# Designing a nanobody against a Death on curing protein

The target is a Death on curing protein from Pirellulales, or possibly one domain of it. Its binding site is mostly helical, with a small contribution from strands, and mixes hydrophobic side chains with polar and charged ones.

Target sequence: MSLRHRLSSLAEQDVAQIVEYLAKANLDAALAFIDQLSERFRLLEAYPESGERYSDPQRGLRRTSLDNYVVIYQTLDDAILIVRVVHGARDLHELL

Starting nanobody (VHH) sequence: EVQLVESGGGLVQAGGSLRLSCVASGITVSKSFMAWYRQPPGNERDWVATIYRFYKAYADSVKGRFTVSRDNAKNTLYLQMNSLEPEDTATYYCWDSRNDIWGQGTLVTVSS

Backbone model:
């Protein structure tokens, strides 16, 4: 049984910033990023435990890498919640 | 032969709501980079909203009031417009980027 994904408001802002950044240089790069992220979300819906456990076990967060980005998510009762989408060089501790 | 057909426009009071539809043929809406634009009377077309797969984006003037969505089974794109203002009066068009095809438009008039 696969869950549906949802983006947190912070994850929506993260994605918007990345898409805007990429589109200024190359629209095709922005579309490719959206495609790759969409496919990763479908993978997470089918395999919620495919990402690595991340941070404090009590928070239930997991992460998975996508090129130079990290997708941080958690499994809720009714959804896969995408918590953040950030560039891999950033300090993830400060973002959470 | 790509065709886009908008509908759902009409006259509505300020503060009201409308849902516009764009029925597509010749493309698959779920796989298409599509957008809503609007052309106020006597002005140029302005971008309103974009949808591509999970990604949605909105012009600042409509954020929080408008929602773009789609129904893949009906191959239809939607624009739900809430809290309408007289400044929203325009002909609304859906657009498919790959083929650069527009619909005929549907007129929305918001009365004060």
């Amino acid at each position: 049984m696969s869950l549906r994904h949802r983006l947190s408001s912070l994850a929506e802002q993260d994605v918007a910033q990345i898409v805007e950044y990429l589109a200024k240089a190359n629209l095709d790069a922005a579309l490719a990023f959206i495609d790759q992220l969409s496919e990763r979300f479908r993978l997470l819906e089918a395999y919620p435990e495919s990402g690595e456990r991340y941070s404090d076990p009590q928070r239930g967060l997991r992460r998975t890498s996508l090129d130079n980005y990290v997708v941080i998510y958690q499994t809720l009762d009714d959804a896969i919640l995408i918590v953040r989408v950030v560039h891999g060089a950033r300090d993830l501790h400060e973002l959470l | 032969e790509v065709q886009l057909v908008e509908s759902g426009g009409g006259l509505v009071q300020a503060g009201g709501s409308l849902r516009l539809s764009c029925v597509a043929s010749g493309i698959t809406v779920s796989k298409s980079f599509m957008a809503w634009y609007r052309q106020p009377p006597g002005n140029e077309r302005d971008w309103v909203a974009t949808i591509y797969r999970f990604y949605k984006a909105y012009a600042d003037s409509v954020k929080g009031r408008f929602t773009v969505s789609r129904d893949n089974a009906k191959n239809t794109l939607y624009l739900q417009m809430n809290s309408l203002e007289p400044e929203d009066t325009a002909t609304y068009y859906c657009w498919d980027s790959r083929n650069d095809i527009w619909g005929q438009g549907t007129l929305v008039t918001v009365s004060s």

Residues are numbered sequentially along each chain, without an antibody numbering scheme. At the start, the binder meets the target through Phe33 in its CDR1 loop and Tyr52, Arg53, Phe54 and Tyr55 in CDR2.

Every verdict on binding, like every structure here, comes from computation rather than measurement. Each step makes one mutation in the binder and is compared with the template, the best design so far.

## 1. Tyr52Pro

Q: What does Tyr52Pro, in CDR2, do to the starting design?

A: Predicted binding is sharply reduced. Tyr52 lies against target Leu31, Ile34 and Asp35 and hydrogen-bonds to Asp35, whereas the mutant cannot be placed reliably. Proline lacks both the aromatic ring and the hydroxyl, and may also distort the loop.

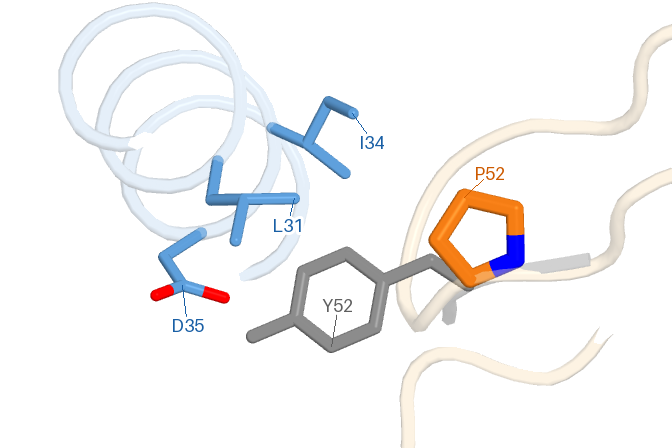
Tyr52Pro overlaid on the template's pose, with the old side chain gray, the new one orange, and target Leu31, Ile34 and Asp35 blue. In every panel, a dashed line is a polar contact in that particular model; the description keeps to bonds found in a majority of the models.

## 2. Arg53Asn

Q: Arg53Asn removes a positive charge from CDR2. What follows?

A: Predicted binding is essentially unchanged. Arg53 forms salt bridges with target Asp35 and Glu39, but sits near the target's like-charged Arg42. Asparagine instead touches target Ile34 and hydrogen-bonds to Asp35 and Ser38, while binder Phe54 loses target Leu7. The gains and losses may cancel, and the template keeps arginine.

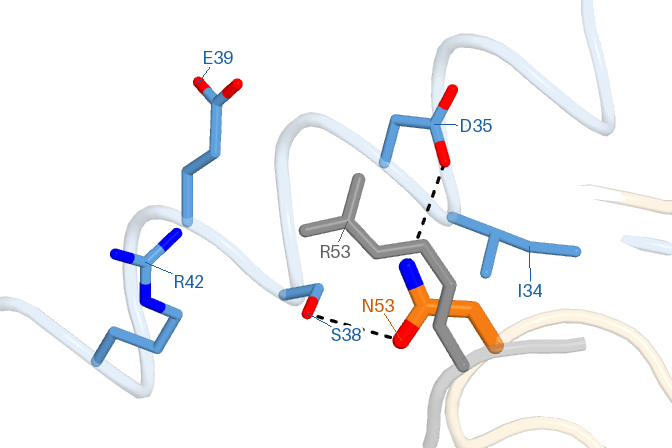
Arg53Asn with target Ile34, Asp35, Ser38, Glu39 and Arg42.

## 3. Tyr55Ile

Q: How does Tyr55Ile, which trades a CDR2 ring for a branched chain, fare?

A: Computed binding goes down steeply. Tyr55 covers a hydrophobic patch formed by target Val15, Val19 and Ile34, and with isoleucine no dependable pose emerges. Hydrophobicity alone seems insufficient here.

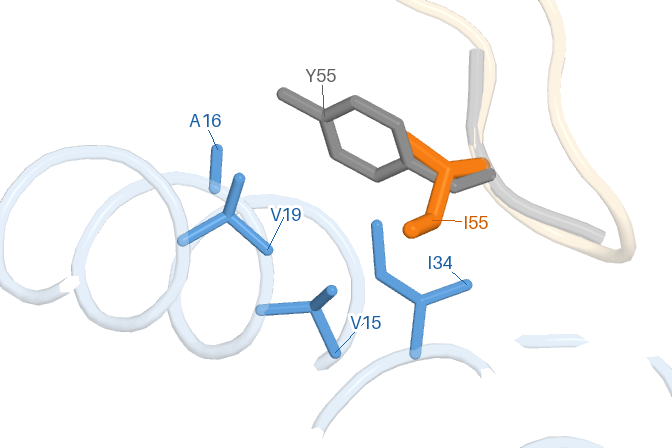
Tyr55Ile overlaid on the template's pose, near target Val15, Ala16, Val19 and Ile34.

## 4. Tyr55Lys

Q: What about a long, flexible side chain there, with Tyr55Lys?

A: Predicted affinity is much lower. The binder's position becomes uncertain. Lysine removes the ring and would bring a charge toward the target's valines, which offer it no polar partner.

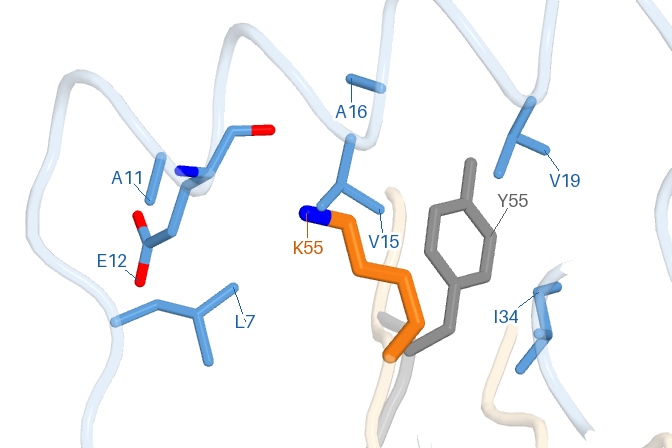
Tyr55Lys overlaid on the template's pose, with target residues including Glu12, Val15, Val19 and Ile34.

## 5. Arg53Lys

Q: Arg53Lys exchanges one basic residue for another. Does it matter?

A: Computed binding stays about level. Lysine keeps the salt bridge to target Asp35, but gives up the one to Glu39 and arginine's packing against Asp35 and Ser38. Those extra contacts appear dispensable. The template is retained.

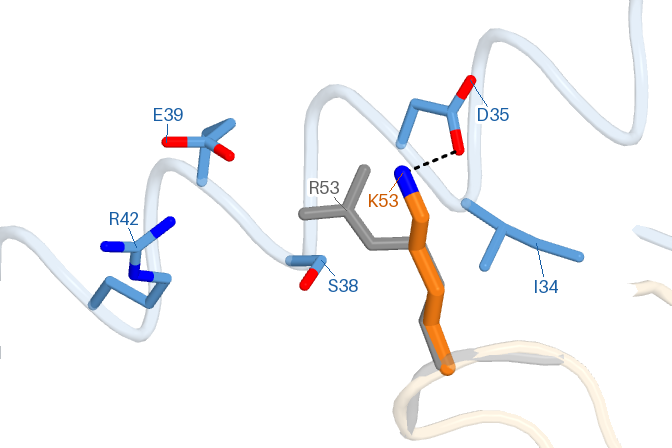
Arg53Lys beside target Asp35, Ser38, Glu39 and Arg42.

## 6. Tyr55Leu

Q: Leucine branches farther from the backbone than isoleucine. What does Tyr55Leu give?

A: It is predicted to impair binding severely. Tyrosine's fit against target Val15, Val19 and Ile34 gives way to an unreliable pose. With both aliphatic isomers behaving alike, the patch may need a flat ring.

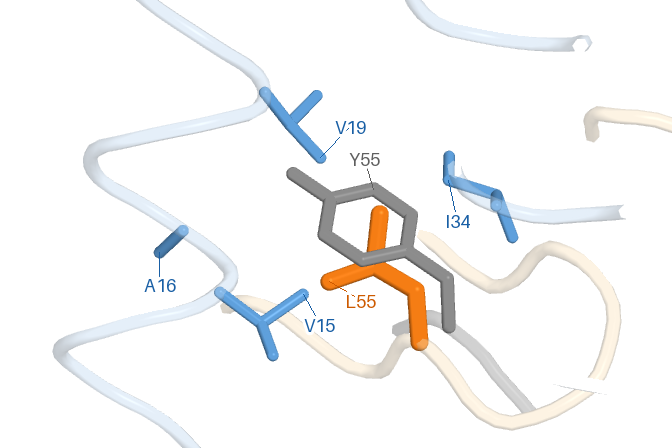
Tyr55Leu with target Val15, Ala16, Val19 and Ile34.

## 7. Phe33Tyr

Q: What is the effect of adding a hydroxyl in CDR1, with Phe33Tyr?

A: Predicted binding is improved. Phenylalanine touches only target Leu31, while tyrosine reaches Leu27 as well. No hydrogen bond appears, so the benefit probably comes from extended packing. This design becomes the template.

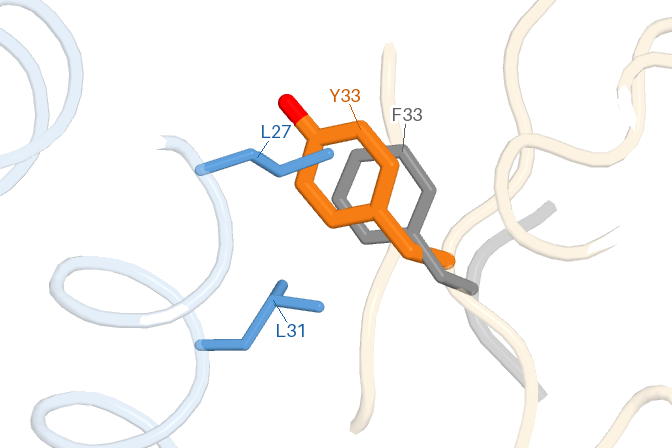
Phe33Tyr beside target Leu27 and Leu31.

## 8. Tyr52Lys

Q: How does the new template respond to Tyr52Lys in CDR2?

A: Computed binding drops a long way. Lysine could in principle pair with target Asp35, yet no trustworthy complex forms in the model. A charge apparently cannot replace the ring's contact with target Leu31 and Ile34.

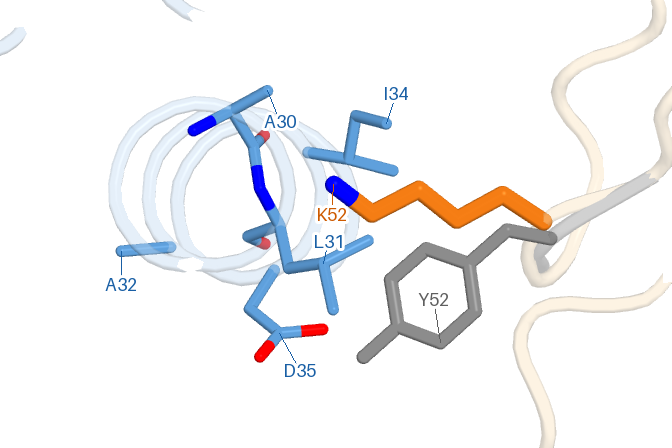
Tyr52Lys overlaid on the template's pose, with target residues including Leu31, Ile34 and Asp35.

## 9. Tyr33Asp

Q: Tyr33Asp puts a small acid in CDR1. What happens?

A: Predicted affinity is far lower. The ring that spans target Leu27 and Leu31 is gone, and the pose is no longer well defined. Aspartate is probably too short and too polar for these leucines.

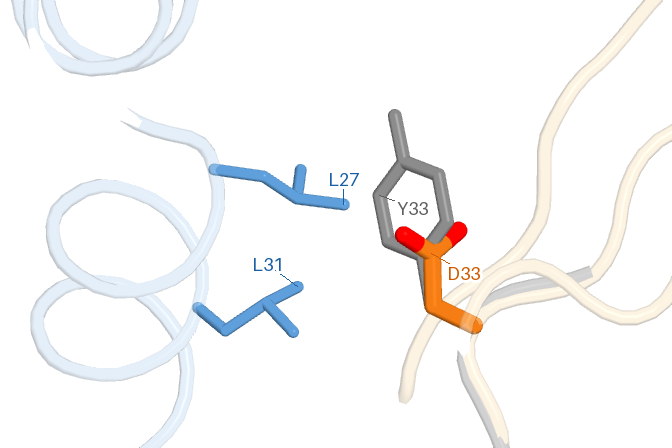
Tyr33Asp overlaid on the template's pose, near target Leu27 and Leu31.

## 10. Tyr52Met

Q: What comes of a flexible, nonpolar side chain in CDR2, with Tyr52Met?

A: Predicted binding is greatly reduced. Methionine might suit target Leu31 and Ile34, but it cannot reproduce tyrosine's flat face or its hydrogen bond to Asp35. Without a reliable pose, the two losses cannot be separated.

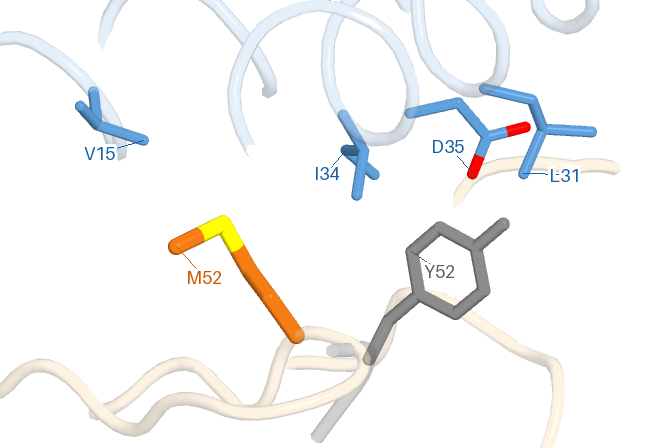
Tyr52Met with target Val15, Leu31, Ile34 and Asp35.

## 11. Tyr52His

Q: And a smaller, polar ring, with Tyr52His?

A: The mutation is predicted to impair binding strongly. Although histidine is aromatic and can donate a hydrogen bond, the binder finds no settled placement. Tyrosine's size may be needed to meet target Leu31, Ile34 and Asp35 together.

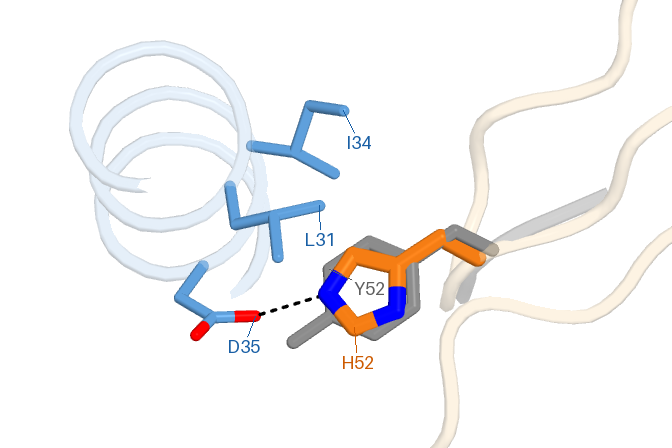
Tyr52His beside target Leu31, Ile34 and Asp35.

## 12. Phe54Ile

Q: Phe54Ile swaps one hydrophobic CDR2 residue for another. What results?

A: Computed binding goes down heavily. Phe54 nestles among target Leu7, Val15, Ile34, Leu37, Ser38 and Phe41, of which isoleucine retains only Leu37, Ser38 and Phe41. Binder Tyr33 also loses target Leu27, and binder Tyr55 trades target Val15 for Ala16, suggesting a disturbance across the interface.

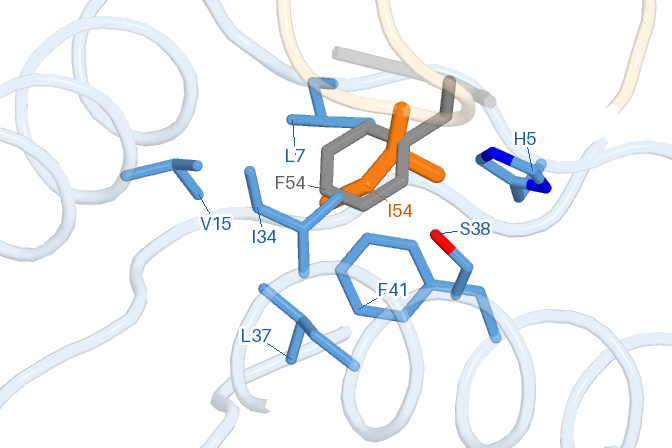
Phe54Ile among target Leu7, Val15, Ile34, Leu37, Ser38 and Phe41.

## 13. Arg98Tyr

Q: What does Arg98Tyr do in CDR3?

A: Predicted affinity is lower. Neither residue touches the target consistently, so direct contacts do not explain the result. Binder Tyr33 does lose target Leu27, which may reflect an indirect effect.

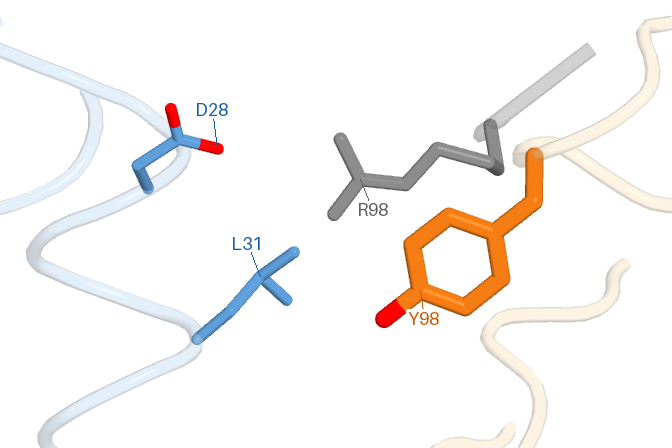
Arg98Tyr with target Asp28 and Leu31.

## 14. Phe54Leu

Q: Back in CDR2, how does Phe54Leu compare with the template?

A: Predicted binding is roughly unchanged. Leucine makes no persistent contact in phenylalanine's pocket, and binder Arg53 loses its packing against target Asp35 and Ser38 and its salt bridge to Glu39. However, binder Tyr33 gains target Val19 and Ile34, and binder Ser97 gains target Leu27. This shift may compensate in a way that the isoleucine variant does not. The template keeps Phe54.

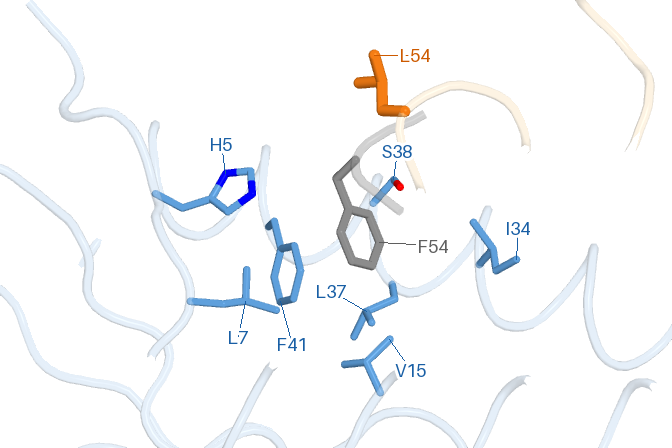
Phe54Leu with target Leu7, Val15, Ile34, Leu37, Ser38 and Phe41.

## 15. Arg53Tyr

Q: Arg53Tyr adds another aromatic residue to CDR2. What is the outcome?

A: Computed binding falls sharply. The salt bridges to target Asp35 and Glu39 are removed, and the pose becomes doubtful. Since neutral asparagine is tolerated in step 2, the rigid, bulky ring is a likelier cause than the lost charge.

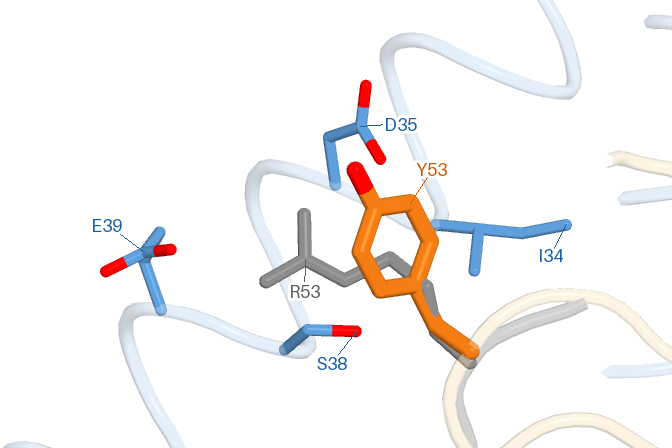
Arg53Tyr overlaid on the template's pose, near target Ile34, Asp35, Ser38 and Glu39.

## 16. Tyr55Arg

Q: Arginine ends in a flat, charged group. How does Tyr55Arg perform?

A: Predicted binding is drastically reduced. No convincing arrangement replaces tyrosine's contacts with target Val15, Val19 and Ile34. A charged plane seems a poor substitute for an aromatic ring on this nonpolar surface.

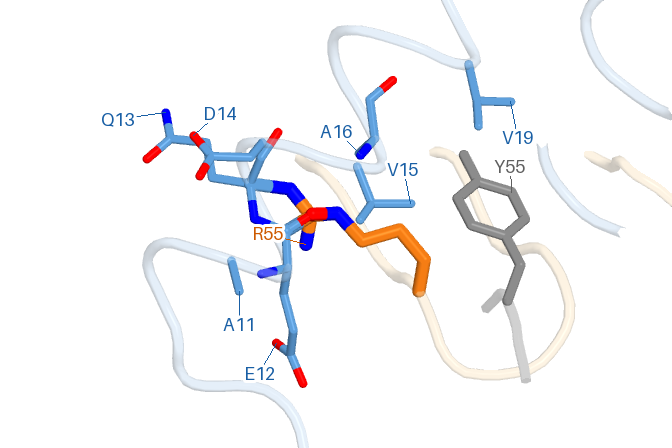
Tyr55Arg with target residues including Glu12, Val15, Ala16 and Val19.

## 17. Tyr55Phe

Q: What if only the hydroxyl is removed, with Tyr55Phe?

A: Predicted affinity is about the same. Phenylalanine preserves the contacts with target Val15, Val19 and Ile34 and adds Ala16. Together with steps 3, 4, 6 and 16, this points to the ring as the essential feature. Tyr55 stays in the template.

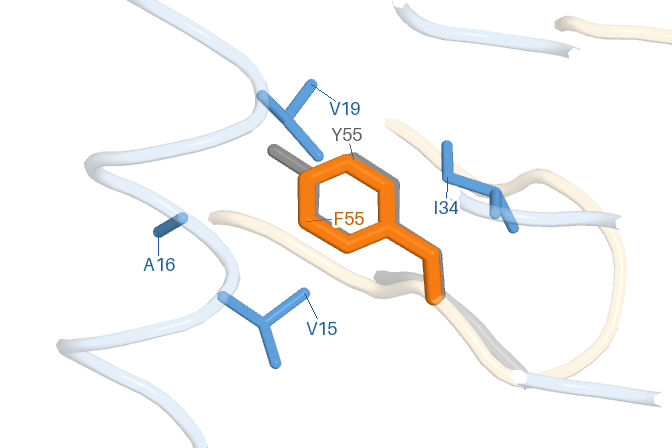
Tyr55Phe beside target Val15, Ala16, Val19 and Ile34.

## 18. Ser97Tyr

Q: Ser97Tyr enlarges a small CDR3 side chain. What does that do?

A: It is predicted to improve binding. Serine only grazes target Leu27, whereas tyrosine rests against Leu27 and Leu31 and hydrogen-bonds to Asp28. Its ring plausibly covers the leucines while carrying the hydroxyl within reach of the acidic residue. Tyr97 joins Tyr33 in the template.

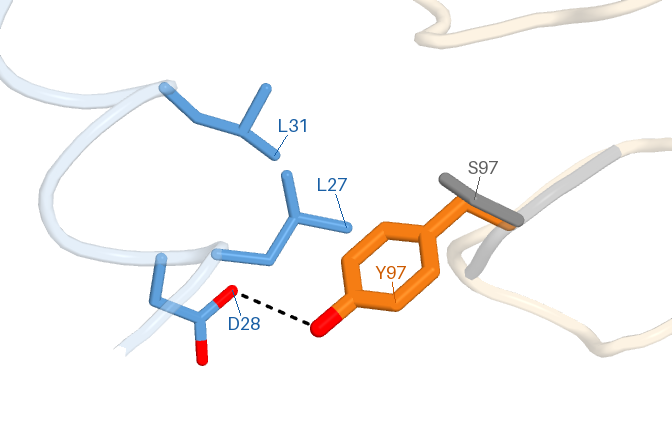
Ser97Tyr with target Leu27, Asp28 and Leu31.

## 19. Tyr33Ile

Q: With Tyr97 in place, what does Tyr33Ile do in CDR1?

A: Computed binding goes down substantially. Isoleucine keeps target Leu31 but misses Leu27, and binder Tyr97 loses its own contact with target Leu31. The ring of Tyr33 may therefore both supply reach and help position Tyr97.

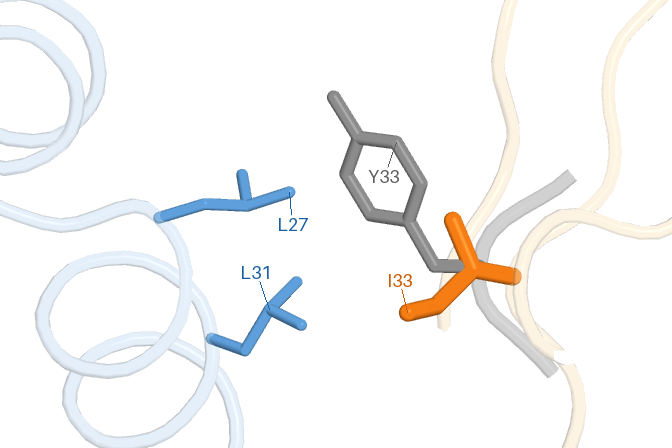
Tyr33Ile beside target Leu27 and Leu31.

## The final design and what the target wants

The best design carries Phe33Tyr and Ser97Tyr. Its predicted binding is greatly improved over the start, and its interface is modelled with moderate confidence.

Final sequence: EVQLVESGGGLVQAGGSLRLSCVASGITVSKSYMAWYRQPPGNERDWVATIYRFYKAYADSVKGRFTVSRDNAKNTLYLQMNSLEPEDTATYYCWDYRNDIWGQGTLVTVSS

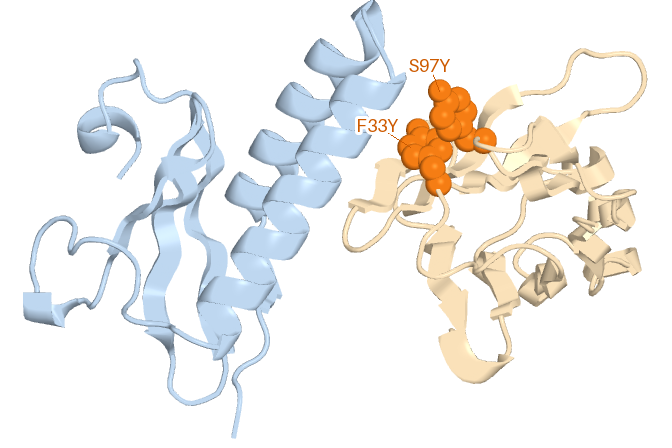
The final complex, with the target pale blue, the binder pale orange, and the side chains changed by Phe33Tyr and Ser97Tyr as orange spheres.

The predictions favor aromatic rings spread across the target's hydrophobic helical surface, with polar groups meeting its acidic residues. Tyrosines at binder positions 33 and 97 share target Leu27 and Leu31, and the latter adds a hydrogen bond to Asp28. Binder position 52 favors tyrosine over every replacement tried, probably because it combines packing against target Leu31 and Ile34 with a hydrogen bond to Asp35. Binder position 55 accepts either tyrosine or phenylalanine over target Val15, Val19 and Ile34.

At binder position 54, phenylalanine fills the pocket around target Leu37 and Phe41 most fully, although leucine is tolerated with rearranged contacts. Binder position 53 accepts arginine, lysine or asparagine, each a polar partner for target Asp35.

The predictions argue against proline, lysine, methionine or histidine at binder position 52, aliphatic or charged replacements at 33 and 55, isoleucine at 54, and tyrosine at 53 or 98. An added ring appears to help only where it has room and a hydrophobic surface to cover.